User: What chemical problem does this site on YabP, a sporulation protein from a Clostridiales bacterium, pose for a nanobody?

Reply: Its strands mix acidic and hydrophobic side chains, and a nearby loop combines lysines with leucine and phenylalanine. A binder has to cover greasy surfaces while leaving charges paired or solvated. Every structure and binding outcome here is computed, with none measured.

User: Here are the sequences, numbered sequentially along each chain rather than by an antibody scheme.

Target: MNTENIKEHSISLKDRSKAALSGILSIDGFDENNIVMRTCNGGLTIQGSGLHIDRFDSVTGDMTISGTVDAIVYFEVRKSGKKTLFGGKRG

Starting nanobody: QVQLVESGGGSVQAGGSLRLSCAASGNVSSIRLMGWFRQAPGKEREGVAALFIDNGSTYYADSVKGRFTVSLDNAKNTVYLQMNSLKPEDTALYYCAATRMRIITDTPVEALMSYWGQGTQVTVSA

Predicted structure:
């Protein structure tokens, strides 16, 4: 948890090329076509081309992204007692 | 691009073993993570096992720990899933998946996967 009070998530997208996001808790992975994240409202993938994370402040949960955005896709993160489908770091 | 081809599926009795193979071709040097997923009829697809290419770390779903082992043959660009002590509940279509994303998380999720095989069926009879 980057802060105890991150409670709201938003995306503001300008010209499909610059996004300001809030409520971002962590980044799972990225490349120039995908940015996969956790938000206080679920998992989030930004899909596109030439994608770059310009800034991520892990304390405030604020993030800016540039590139060409093709899709914004939310996904459910399955947890049971804080375990993922893979059961932790090593099996 | 990357192509993934699974093989080794089949039918076995409970308690038996199978080894699945996933051969990667194309731009294989870009792959950072490979894993196995499965989907039983009427259920959502779930992660089974994963292997980080650069350091060899592995992850397993709790339901398969101690029974399944994922491994890599770098010379053949092939990842394996050795499945021992199989149970009827392991019956599913098994998919190989891979990604080239830089991975930050310790607990990989399906959303990271960019490349998918066609699947190979595993059927375990009681």

Each design adds nanobody substitutions to the parent sequence, the best so far. What does T105W/L112I do in CDR3?

Reply: Predicted affinity decreases sharply. In the parent, Thr105 packs against target Asp28 and shares a backbone hydrogen bond with it, while Leu112 lies against target Asp28, Gly29 and Val36. The design has no reliable pose. Tryptophan's bulk or isoleucine's branching might disturb the fit, but their effects cannot be separated.

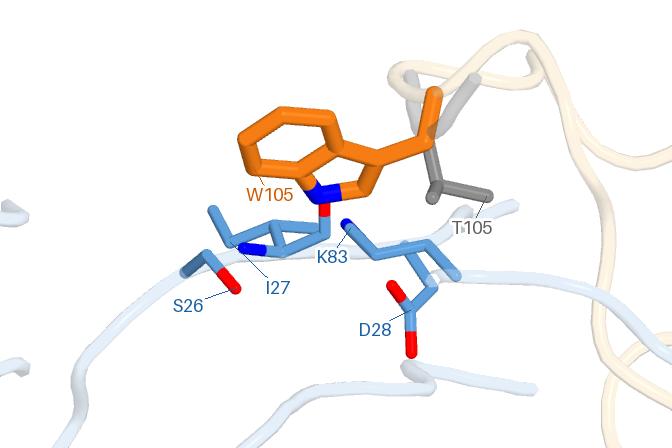
T105W near target Ile27, Asp28 and Lys83, with the old side chain gray, the new one orange and target residues blue. Throughout, dashed lines are the polar contacts of just the one model drawn; some don't hold up in repeat predictions, and the text doesn't count them.

User: And M101H, in the same loop?

Reply: It gives a predicted loss. Met101 reaches target Phe30, Asp31, Asn34 and Val36. Histidine keeps the first two and adds Gly29, but the pose shifts and binder Arg100 loses its salt bridge to target Glu32. A flexible, nonpolar chain probably follows this surface better than a polar ring.

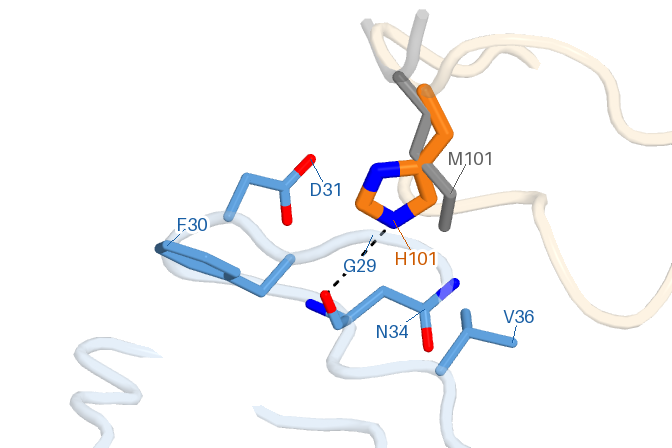
M101H by target Phe30, Asp31 and Val36, with the old binder overlaid on the new pose.

User: How does T105V/A111L fare?

Reply: Predicted affinity decreases, and no dependable pose emerges. Valine removes the hydroxyl beside target Asp28, while leucine adds bulk where Ala111 meets target Phe75. Either could be responsible.

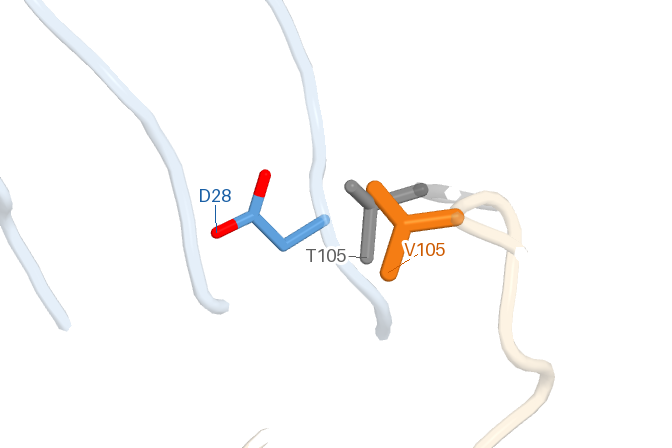
T105V beside target Asp28.

User: What about R102Q/D106E?

Reply: This pair brings a predicted gain and becomes the parent sequence. Gln102 keeps arginine's packing and backbone hydrogen bond with target Phe30, and neither acid at binder position 106 makes a lasting contact. The contacts leave the gain unexplained, and neither substitution can be credited alone.

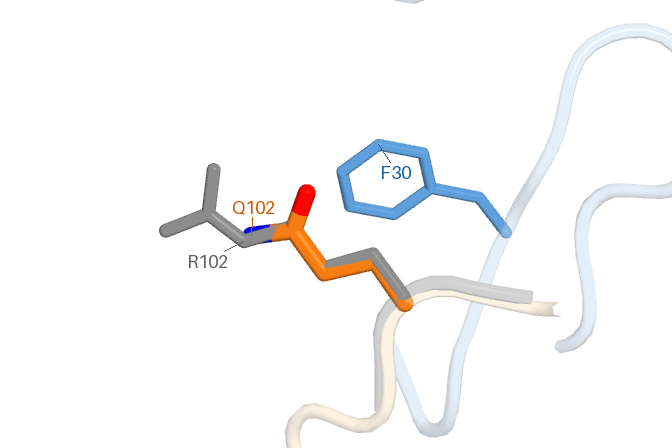
R102Q beside target Phe30.

User: What happens with I103E?

Reply: The predicted loss is large. Ile103 only grazes target Asp28 and Gly29, whereas glutamate brushes target Lys83 and Leu85 in a shifted pose. Binder Gln102 loses its hold on target Phe30, although binder Glu106 gains a salt bridge to target Arg38. Isoleucine may help shape CDR3, or the added acid may be repelled by the acidic strand.

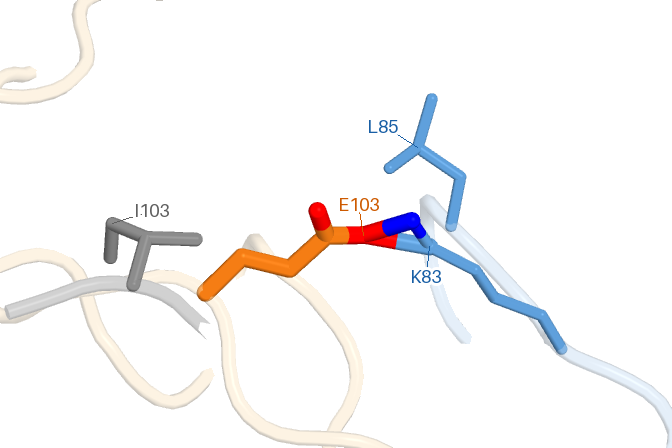
I103E near target Lys83 and Leu85, with the old binder overlaid on the new pose.

User: And Y59S, in CDR2?

Reply: Predicted affinity increases, so Ser59 is carried forward. Tyr59 packs against target Phe86 and Lys89 in the starting design but has no steady contact in the current parent. Serine just skims target Leu85. Removing the ring may give the target's loop room to settle, though the contacts do not establish this.

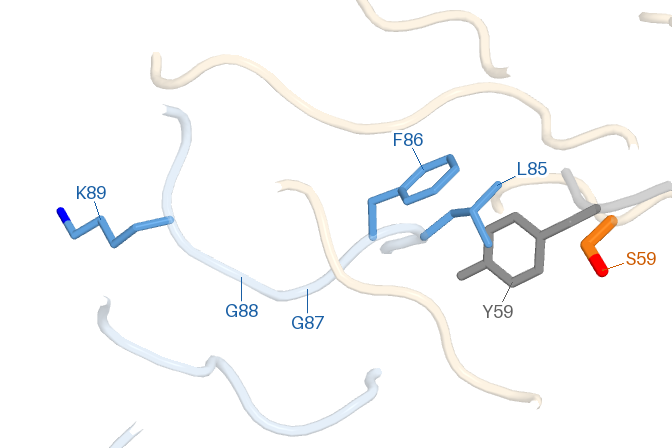
Y59S near target Leu85, Phe86 and Lys89.

User: Back in CDR3, what does T107G do?

Reply: It causes a large predicted loss. Thr107 forms a hydrogen bond through its backbone to target Arg38, and the glycine design has no trustworthy pose. Glycine retains those backbone atoms, so its extra flexibility may be what undoes the arrangement.

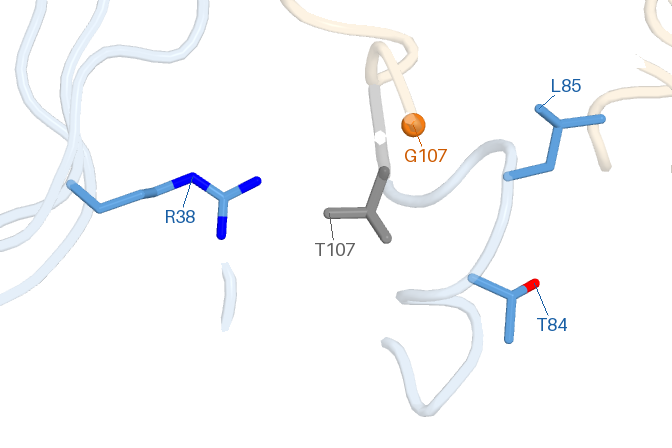
T107G near target Arg38, Thr84 and Leu85.

User: What about I104V/P108S?

Reply: Predicted affinity falls steeply. Valine keeps isoleucine's packing on target Ile27 and Phe30 and its backbone bond to Asp28, but no longer packs on Asp28. Serine gives up proline's contact with target Phe86. The pose moves, and binder Thr107 releases target Arg38. Lost nonpolar surface and a looser loop are both plausible causes.

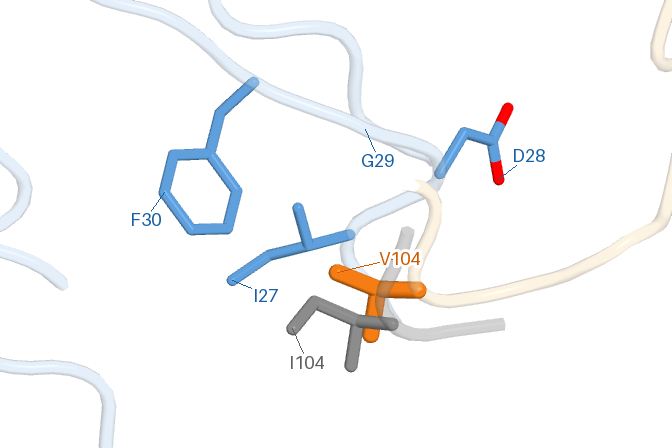
I104V beside target Ile27, Asp28 and Phe30.

User: How does A111R compare with the parent?

Reply: There is a large predicted loss. Arginine still packs against target Phe75, as alanine does, but the pose shifts and framework Phe37 loses target Phe86. This spot may have room only for a small side chain, which would also fit the earlier design containing A111L.

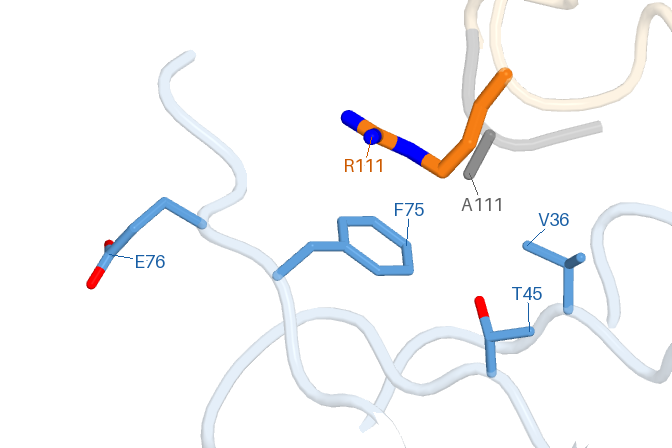
A111R near target Val36, Thr45 and Phe75.

User: And V109S?

Reply: Predicted affinity decreases greatly. Val109 packs against target Phe75 and Gly88, while serine makes only glancing contact with target Arg38 and Leu85. Binder Met113 also loses target Phe86. A small hydroxyl side chain seems a poor replacement for valine's methyl groups against an aromatic ring.

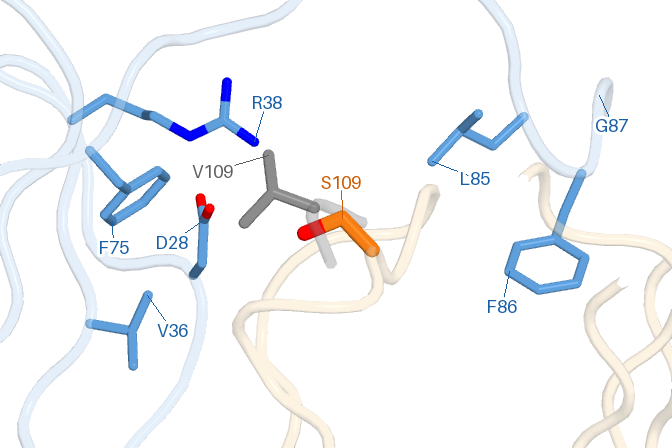
V109S near target Arg38, Phe75 and Leu85.

User: What does V109T do at the same position?

Reply: It gives a predicted loss, milder than serine's. Threonine has roughly valine's shape but only brushes target Asp28, Arg38 and Phe75. Binder Ser59 gains a hydrogen bond to the backbone of target Phe86, which does not compensate. Both shape and nonpolar character appear to matter here.

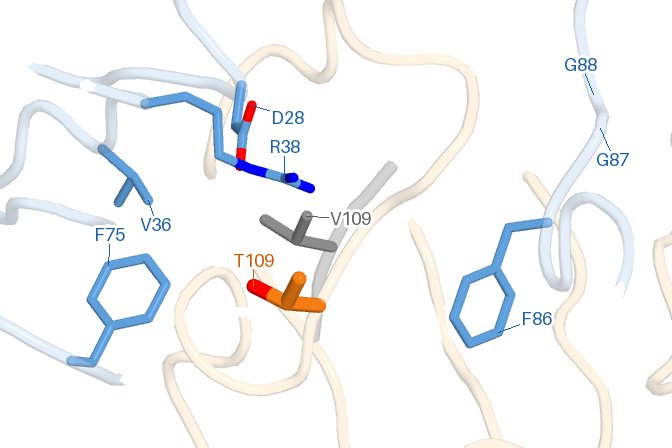
V109T near target Asp28, Arg38 and Phe75.

User: What about S59P/T105S?

Reply: Predicted affinity is essentially unchanged, and the parent stays. Proline turns serine's light touch on target Leu85 into packing, while Ser105 keeps threonine's packing and backbone bond with target Asp28. Both seem tolerated, though opposing effects could cancel.

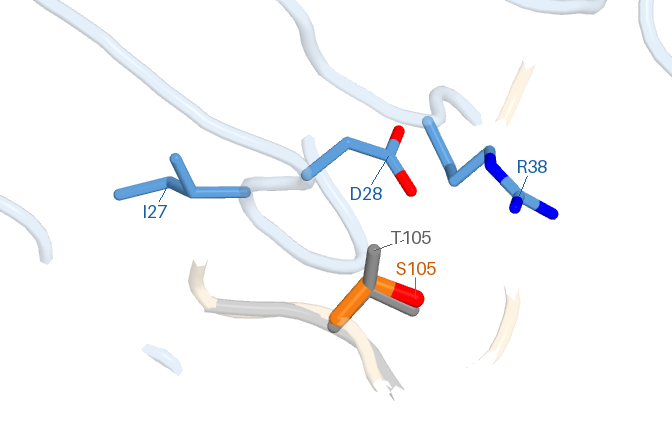
T105S near target Ile27, Asp28 and Arg38.

User: And I104L?

Reply: Predicted affinity increases, and Leu104 joins the parent sequence. Leucine keeps the packing on target Ile27 and Phe30 and the backbone bond to Asp28. Its packing on Asp28 disappears, as does binder Thr105's backbone bond to that residue. The contacts alone do not explain the gain, but branching farther from the backbone may suit this hydrophobic patch.

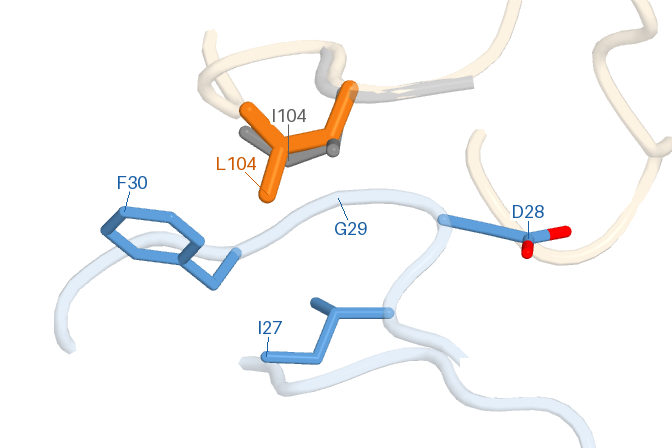
I104L beside target Ile27, Asp28 and Phe30.

User: How does L104Y/V109I fare?

Reply: The result is a large predicted loss. Tyrosine keeps target Phe30 and the Asp28 backbone bond but loses Ile27, while isoleucine packs on target Phe75 as valine does. In the shifted pose, binder Leu33 and Phe37 leave target Phe86, and binder Glu44 leaves target Lys89. Either enlargement could be displacing the nanobody.

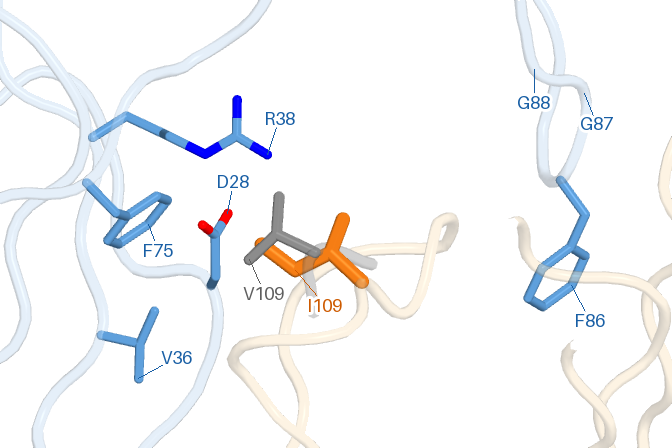
V109I near target Val36, Phe75 and Phe86.

User: What happens with L112N?

Reply: Predicted affinity drops sharply. Leu112 packs against target Asp28 and Val36, but asparagine only grazes them and Gly29. The pose shifts, again costing the contacts of binder Leu33, Phe37 and Glu44. A polar amide probably suits the surface of target Val36 poorly.

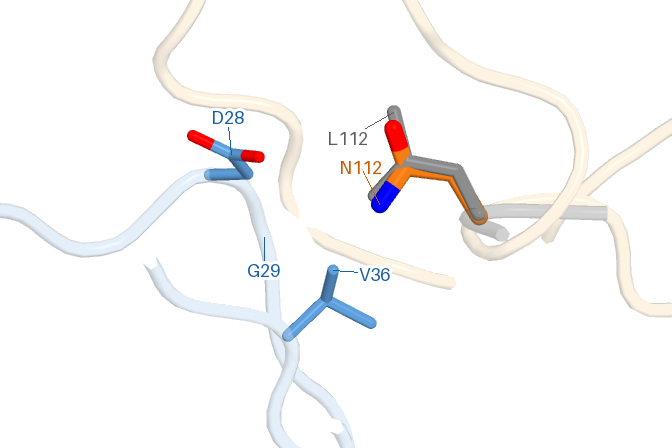
L112N beside target Asp28, Gly29 and Val36.

User: And L112P?

Reply: Predicted affinity decreases, though less than with asparagine. Proline keeps leucine's packing on target Asp28 and Val36, and binder Thr105 regains its backbone bond to Asp28. Yet the pose shifts and the same contacts with target Phe86 and Lys89 go. Nonpolar character seems to help, but leucine's reach or backbone geometry may also be needed.

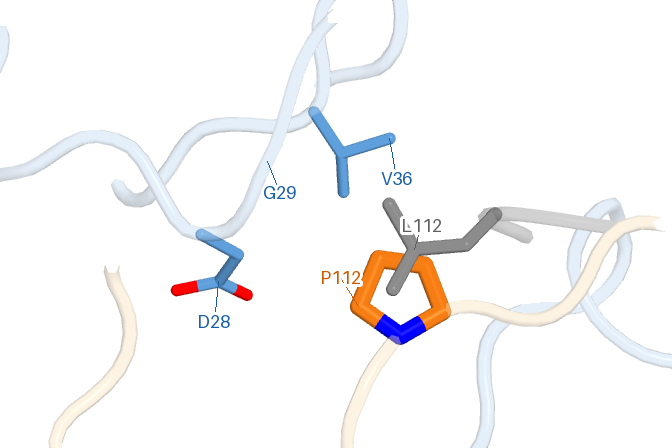
L112P beside target Asp28, Gly29 and Val36.

User: Which design is best overall?

Reply: The one carrying Y59S/R102Q/I104L/D106E, with a large predicted gain over the start and a confidently modelled interface.

Final nanobody: QVQLVESGGGSVQAGGSLRLSCAASGNVSSIRLMGWFRQAPGKEREGVAALFIDNGSTSYADSVKGRFTVSLDNAKNTVYLQMNSLKPEDTALYYCAATRMQILTETPVEALMSYWGQGTQVTVSA

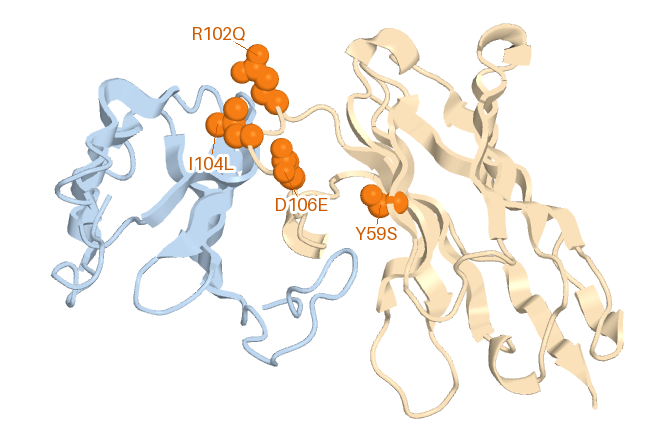
The final complex, with the target pale blue, the nanobody pale orange and side chains that differ from the start as orange spheres.

User: What does this target want from a binder?

Reply: The predictions favor a CDR3 laid along the target strand from Ile27 to Asp31, with backbone hydrogen bonds from binder Gln102 to target Phe30 and from binder Leu104 to target Asp28. Binder Arg100 pairs with target Asp31 and Glu32, and binder Thr107 holds target Arg38.

The favored packing is nonpolar and closely sized: flexible Met101 across target Phe30 and Val36, Leu104 on target Ile27 and Phe30, Val109 and small Ala111 on target Phe75, and Leu112 on target Val36. Binder Leu33, Phe37, Ala50, Pro108 and Met113 surround target Phe86, while framework Glu44 pairs with target Lys89. On the binder, serine is preferred to tyrosine at 59, and a small hydroxyl side chain appears suitable at 105.

The predictions argue against polar replacements at binder positions 101, 109 and 112, glutamate at 103, glycine at 107, arginine at 111 and proline at 112. Extra bulk at 104, 105 or 109 is also suspect, though that evidence comes only from paired substitutions.